# Designing a nanobody against a Capsulimonas PadR family regulator

The target is a PadR family transcriptional regulator from Capsulimonas, or possibly one domain of it.

Target sequence: MRRELPSGDLPALVLAVLSKGPSYGYAIAREVEALSDQALHMREGSLYPALRVLEQDGLIIGQWAPQTKGADRKVYTLTEAGRKEMVRRTQELRDYATVIHTVLGRIGDAQTA

Starting nanobody, numbered sequentially rather than by an antibody scheme: EVQLVESGGGLVQTGDSLRLSCAASGSTFGIYMMAWFRQAPGKQRELVARVLSSGRTNYADFAKVRFTISRDTAKQTVYLQMSSLRPEDTAVYYCAVELDYKGYWGQGTQVTVSS

The predicted pose of the binder on its target:
Amino acid sequence: MRRELPSGDLPALVLAVLSKGPSYGYAIAREVEALSDQALHMREGSLYPALRVLEQDGLIIGQWAPQTKGADRKVYTLTEAGRKEMVRRTQELRDYATVIHTVLGRIGDAQTA
Amino acid sequence: EVQLVESGGGLVQTGDSLRLSCAASGSTFGIYMMAWFRQAPGKQRELVARVLSSGRTNYADFAKVRFTISRDTAKQTVYLQMSSLRPEDTAVYYCAVELDYKGYWGQGTQVTVSS
Repeated sequence: MRRELPSGDLPALVLAVLSKGPSYGYAIAREVEALSDQALHMREGSLYPALRVLEQDGLIIGQWAPQTKGADRKVYTLTEAGRKEMVRRTQELRDYATVIHTVLGRIGDAQTA
Repeated sequence: EVQLVESGGGLVQTGDSLRLSCAASGSTFGIYMMAWFRQAPGKQRELVARVLSSGRTNYADFAKVRFTISRDTAKQTVYLQMSSLRPEDTAVYYCAVELDYKGYWGQGTQVTVSS
């Protein structure tokens, strides 16, 4: 079952994808969906506002592609400040996931018999 | 729908200063970014400088010392102050804005810097 990515977790995943190289909005969303085996869904209505906030905070830089025929694309790259923030936020998410996994495992162990 | 009109280009000599202007008109409420790009003959169009609605600016390395971008929100106009111009600054300079997550471009203004 696909889940919409919570808005609080989305920026950390965006930064993590961009730590692997420059990318654009659609490609970022597809990468998260692929890495999660389609368990997560990143909506455009959540993604693009998050990209804008990250850009305004100086964590990423978006640059419009050179003029060509067809639709323009905005390519994002991670800044030095963005890389530091990526490390911090992804560690917080990993720590939280570990705590939740531990709690649910202990409840499950106590109930199996 | 936004229309962009660049002005201020022309022929100048090495060492001169020049100020480019770009006025946005039409449906201009909520313009997020205003920027200058340039394209020299046979080269790809490249960012010179940009300014976000937050006031945050970014410059290409070649522009950091010699060029200044500024924005007049009341006039919906972006400026590029260029100083200490060099022949390699010769290019068509394009204004760009981002509105509603879409990019819009002006037609460009020629800057030619002679030796």

Every structure and every change in binding described here is a computed prediction, and none has been measured.

## Step 1: Y101M

The binder's Tyr101, in CDR3, lies against the target's Tyr48 and Arg52. With methionine there, predicted binding is weaker than in the starting design, which is kept. The variant has no reliable docked model, so its contacts are unknown, but a flexible chain may cover these two helical residues less well than a ring.

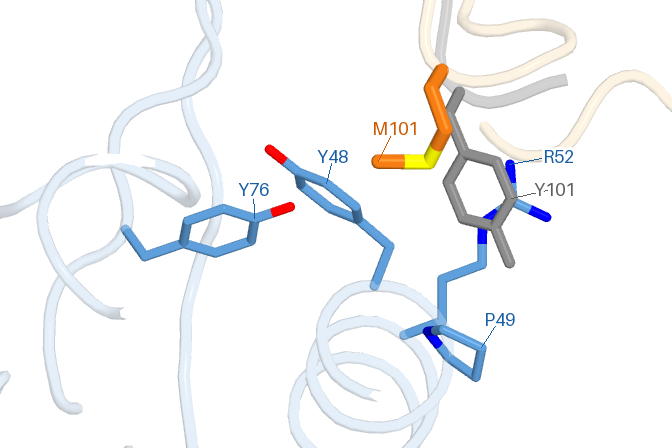
Y101M beside the target's Tyr48 and Arg52, with the old side chain gray, the new one orange and target residues blue. Dashes in these pictures mark polar contacts in a single prediction; the text goes by what most predictions agree on, which may be fewer bonds.

## Step 2: L52M + R56Q + Y101D

In the binder's CDR2, Leu52 rests on the target's Glu55 and Gln56, while Arg56 hydrogen-bonds to the backbone of target Gln56 and touches Gly58. Both change, along with Tyr101. The combination scores far below the starting design and is dropped. It cannot be placed with confidence, and any of the three changes could be responsible.

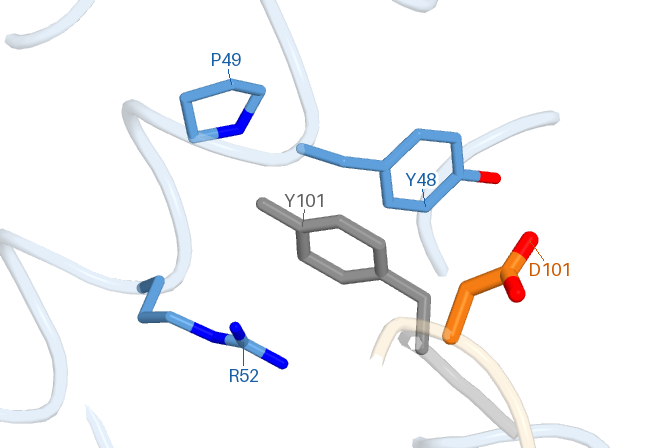
Y101D near the target's Tyr48 and Arg52, with the variant superimposed on the earlier design's pose.

## Step 3: L52S

Here only the binder's Leu52 changes, trading its bulk against target Glu55 and Gln56 for a small polar group. The predicted loss is large, so leucine stays. No dependable pose emerges, but serine is probably too short to cover the aliphatic stems of those residues.

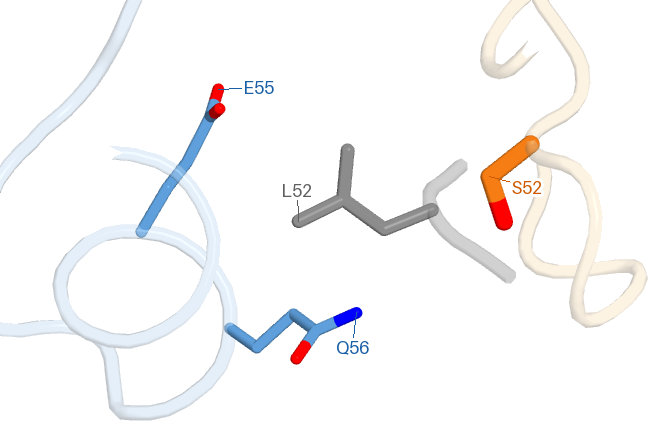
L52S next to the target's Glu55 and Gln56.

## Step 4: M33E

The binder's Met33, in CDR1, leans on the target's Trp64. Glutamate is predicted to improve binding, and this variant becomes the best design so far. Glu33 gives up the tryptophan contact and forms a salt bridge with target Lys74. It also sits near the like charge of target Glu55, a cost that the new ion pair apparently outweighs.

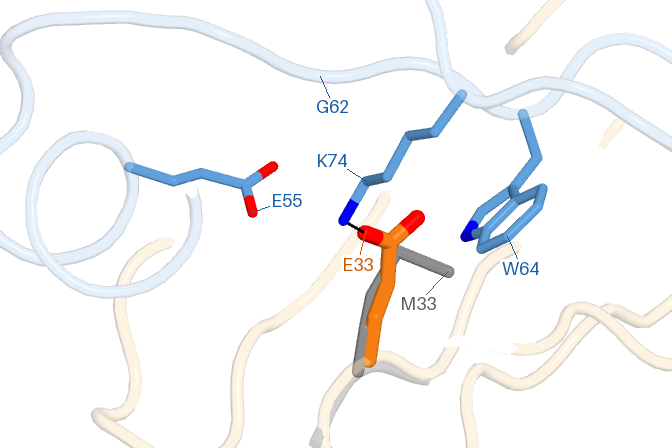
M33E among the target's Glu55, Trp64 and Lys74.

## Step 5: L52Y

With Glu33 in place, the binder's Leu52, still against target Glu55 and Gln56, becomes tyrosine. This scores below the best design so far and is set aside. The docking is uncertain, though a long, rigid ring may fit awkwardly where leucine meets the helix.

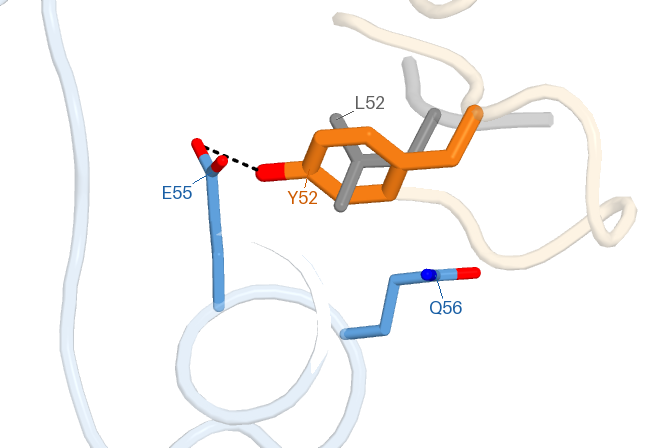
L52Y beside the target's Glu55 and Gln56.

## Step 6: L52M

Methionine now replaces the binder's Leu52 on its own, facing the same two target residues. Predicted binding is much weaker, and leucine remains. There is no trustworthy pose to inspect. Since methionine is hydrophobic and similar in volume, I suspect that a compact, branched shape matters here. This change may also have contributed to the loss in step 2.

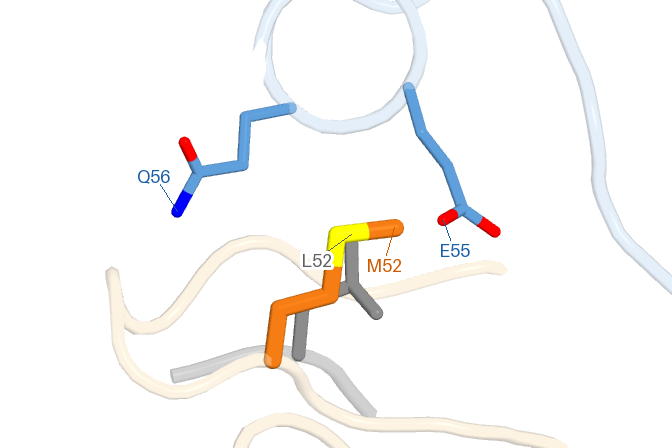
L52M alongside the target's Glu55 and Gln56.

## Step 7: S54Y + E98W + G103T

The binder's Ser54, in CDR2, grazes target Gln56, and Gly103, in CDR3, just reaches target Trp64 and Asp72. Glu98, also in CDR3, forms salt bridges with target Arg52 and Lys74, and both hydrogen-bonds to and rests against Trp64.

Changing all three is expected to hurt badly, and none is kept. Losing the Glu98 carboxylate is a plausible cause, but without a settled pose or separate changes, that is a guess.

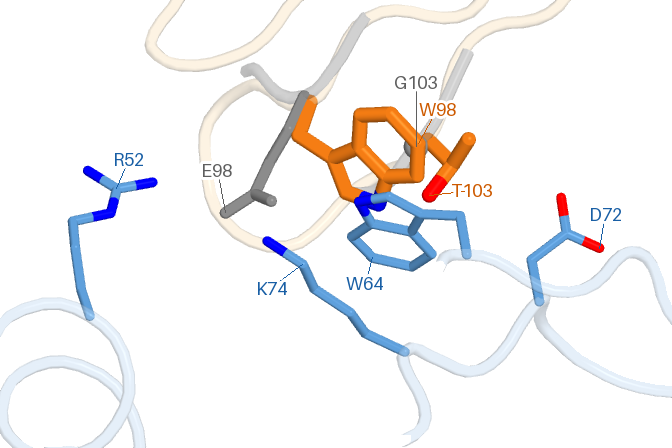
E98W and G103T near the target's Arg52, Trp64, Asp72 and Lys74, overlaid on the earlier design's pose.

## Step 8: E33R + R56Y + Y101S

These changes replace the binder's Glu33, paired with target Lys74; Arg56, bonded to the backbone of target Gln56; and Tyr101, against target Tyr48 and Arg52. The variant falls far below the best design so far in predicted binding and is discarded. Its placement is unresolved. Arginine could repel Lys74, but the other two changes may matter as much.

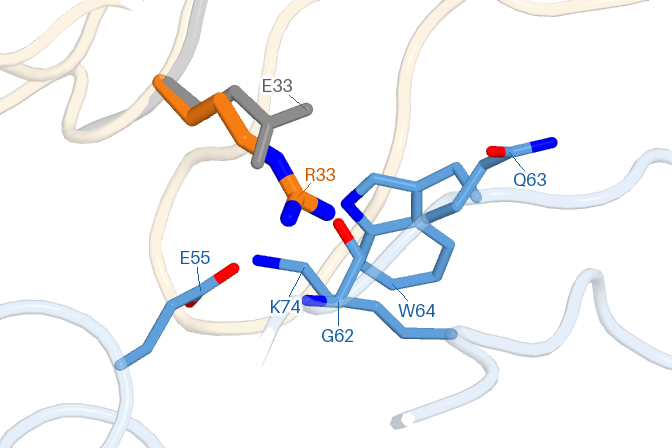
E33R near the target's Glu55, Trp64 and Lys74, with the variant placed in the earlier design's pose.

## Step 9: E33P

Proline replaces the binder's Glu33, the partner of target Lys74. This is predicted to impair binding severely, so glutamate stays. No convincing complex is obtained. Proline cannot make the salt bridge, and its ring and missing amide hydrogen may also distort the backbone at the end of CDR1.

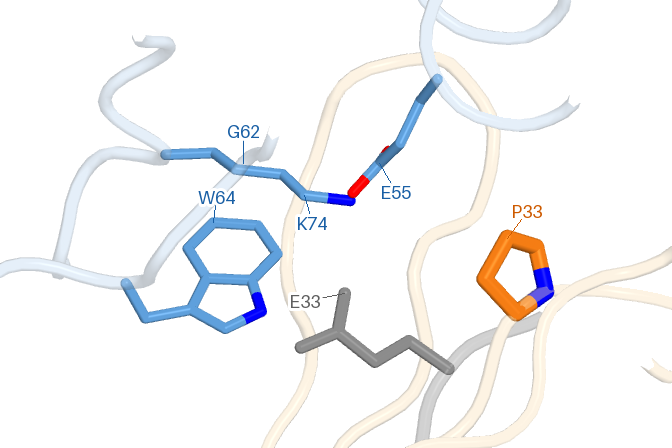
E33P facing the target's Glu55, Trp64 and Lys74.

## Step 10: R50F + E98Y + Y101L

The binder's Arg50, in CDR2, lies against target Glu55 in a salt bridge and hydrogen-bonds to the backbone of Gly62, close to the like charge of Lys74. It changes together with Glu98, which engages target Arg52, Trp64 and Lys74, and Tyr101, which covers target Tyr48 and Arg52.

The result is a large predicted loss, and the set is dropped. The pose is indeterminate. Removing two charged partners at once probably costs a good deal, though the blame cannot be divided.

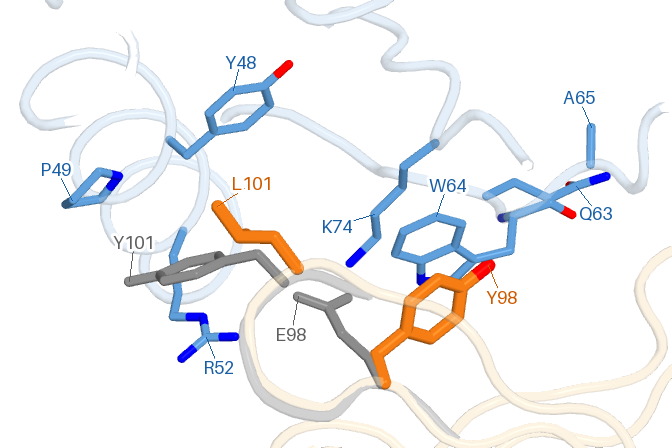
E98Y and Y101L near the target's Tyr48, Arg52, Trp64 and Lys74, superimposed on the earlier design's pose.

## Step 11: Y32I

The binder's Tyr32, in CDR1, spreads across the target's Arg52, Glu55 and Gln56 and hydrogen-bonds to Glu55. Isoleucine scores far below it and is not kept. With no reliable model, I can only infer that a smaller aliphatic group fails to span three helical residues as a flat ring does.

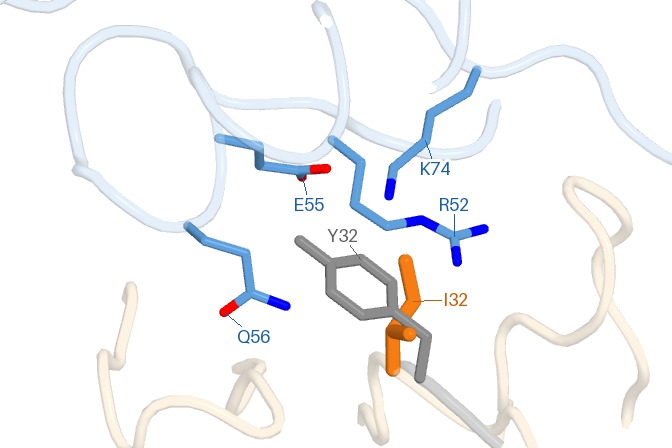
Y32I beside the target's Arg52, Glu55 and Gln56.

## Step 12: G103L

The binder's Gly103 has no side chain and only brushes target Trp64 and Asp72. Leucine brings a predicted gain and joins Glu33 in the best design so far. Leu103 packs against Trp64, and the binder's framework Phe37 gains a contact with target Pro66. Covering the indole with a nonpolar side chain likely helps, particularly as position 33 no longer touches it.

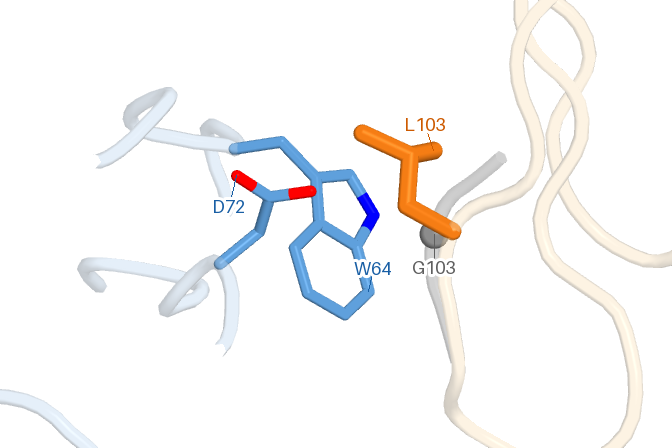
G103L next to the target's Trp64 and Asp72.

## Step 13: S54T

The binder's Ser54 now rests against target Gln56, and threonine adds a methyl group to it. Predicted binding is essentially unchanged, so serine is retained. Thr54 keeps that contact, while the binder's Arg50 and Arg56 lose their packing against target Glu55 and Gly58, respectively. The methyl seems to offer no net benefit.

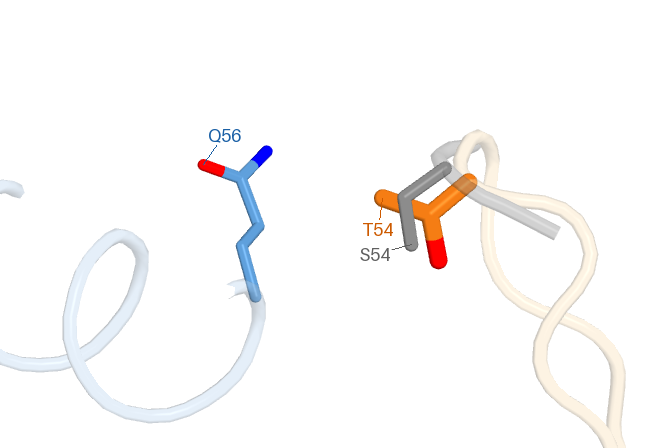
S54T beside the target's Gln56.

## Step 14: Y32F + L52I + Y101T

All three binder residues face one target helix. Tyr32 covers Arg52, Glu55 and Gln56 and hydrogen-bonds to Glu55, Leu52 meets Glu55 and Gln56, and Tyr101 meets Tyr48 and Arg52. Predicted binding is stronger with the three changes, and all are carried into the best design so far.

Phe32 keeps the same packing without the hydrogen bond, Ile52 keeps both of leucine's partners, and Thr101 touches only Tyr48. Elsewhere, the binder's Glu98 gains packing against target Lys74 but loses its salt bridge with Arg52. The binder's Arg45 and Arg50 stop packing against target Pro66 and Glu55, respectively.

These mostly lost contacts do not explain the gain, and no single change can be credited. They do suggest that position 32 needs its ring more than its hydroxyl, and that position 101 need not be aromatic.

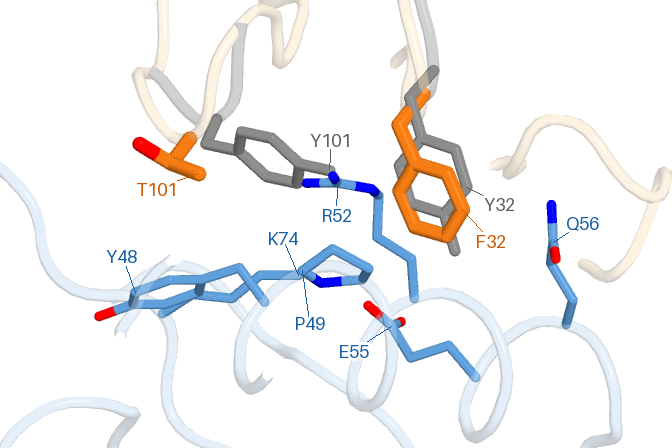
Y32F and Y101T along the target's Tyr48, Arg52, Glu55 and Gln56.

## Step 15: E98L

The binder's Glu98 sits against target Trp64 and Lys74, hydrogen-bonding to the first and forming a salt bridge with the second. Leucine is expected to hurt greatly and is rejected. Although the variant lacks a credible pose, the likely reason is that leucine can make neither polar interaction. That fits the losses in steps 7 and 10, which also removed this carboxylate.

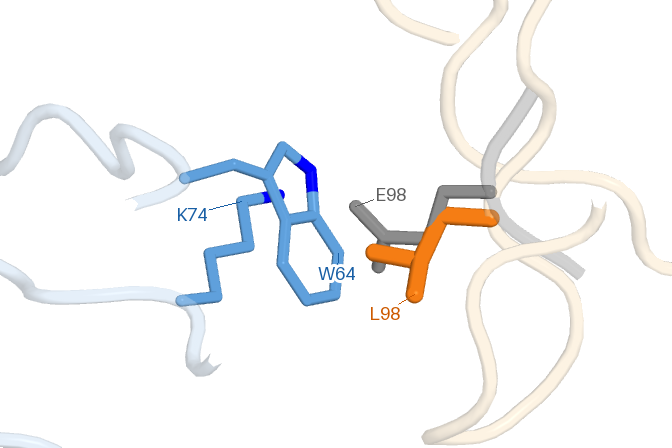
E98L near the target's Trp64 and Lys74.

## Step 16: L103K

Lysine replaces the binder's Leu103, which lies on target Trp64. The variant scores far below the best design so far, so leucine stays. Lys103 still touches Trp64, while the binder's framework Leu47 loses its contact with target Gln63. That hardly accounts for so large a drop, and burying part of a charged side chain may be the hidden cost.

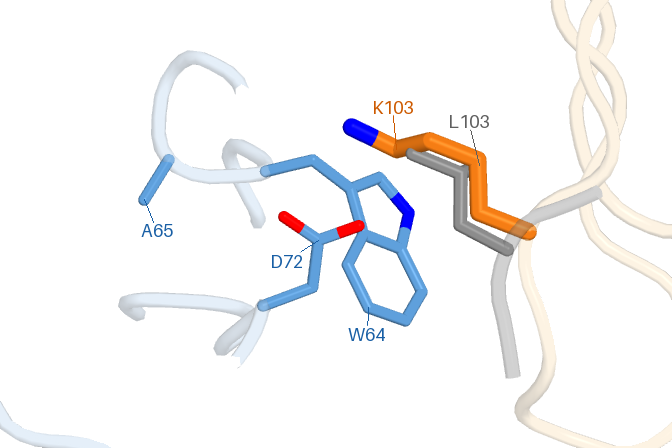
L103K by the target's Trp64 and Asp72.

## Step 17: E33M

The binder's Glu33, paired with target Lys74 and near Glu55, reverts to methionine. This is predicted to impair binding, and glutamate is kept. Met33 returns to Trp64, and the binder's Arg45 regains target Pro66, while Leu47 loses target Gln63. As in step 4, the salt bridge appears to be worth more than the hydrophobic contact.

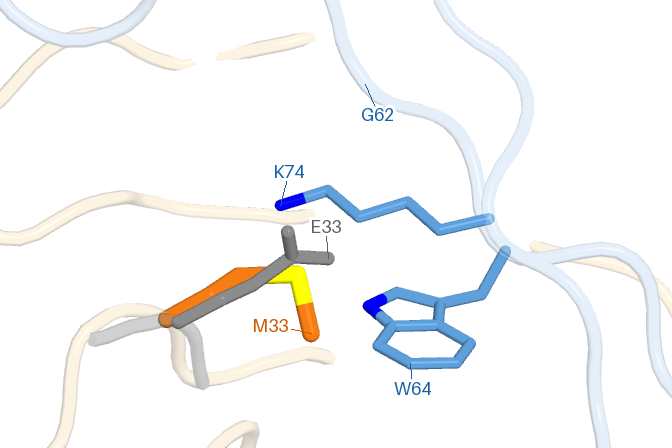
E33M among the target's Gly62, Trp64 and Lys74.

## What this target wants from a binder

The best design overall comes from step 14 and carries Y32F + M33E + L52I + Y101T + G103L. Its predicted binding is much stronger than that of the starting nanobody, although the modelled interface is only moderately certain.

Final sequence: EVQLVESGGGLVQTGDSLRLSCAASGSTFGIFEMAWFRQAPGKQRELVARVISSGRTNYADFAKVRFTISRDTAKQTVYLQMSSLRPEDTAVYYCAVELDTKLYWGQGTQVTVSS

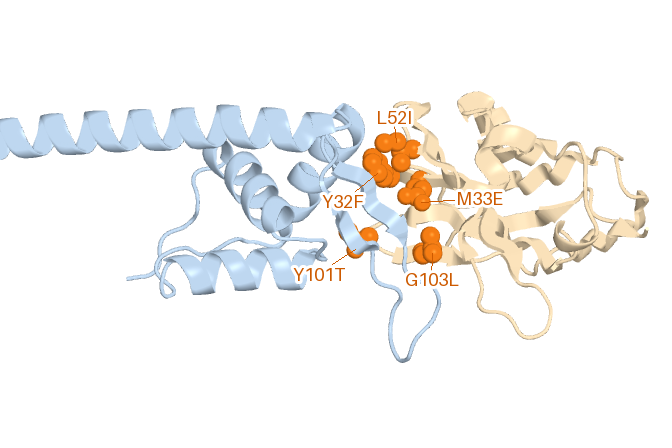
The final complex, with the target pale blue, the binder pale orange and the side chains that differ from the start as orange spheres.

Around the target's Trp64 and Lys74, the predictions favor glutamates at binder positions 33 and 98, both paired with the lysine, and a nonpolar leucine at 103 against the tryptophan. On the target helix bearing Arg52, Glu55 and Gln56, they favor an aromatic ring at binder position 32 and leucine or isoleucine at 52. Serine and threonine serve about equally at 54, and threonine at 101 can meet target Tyr48, though it was tried only in combination.

The binder's Arg50 pairs with target Glu55, and Arg56 bonds to the backbone of target Gln56 and Asp57. Both seem worth keeping, but neither was changed alone. Framework Leu47 and Trp105, which contact target Gln63 and Asp72, and Ser53, bonded to target Gln56, were never varied.

The predictions argue against removing either glutamate, putting lysine at 103 or isoleucine at 32, using serine, methionine or tyrosine at 52, and using methionine at 101. Extra hydrophobicity appears useful over Trp64, provided it does not displace the charges that hold Lys74.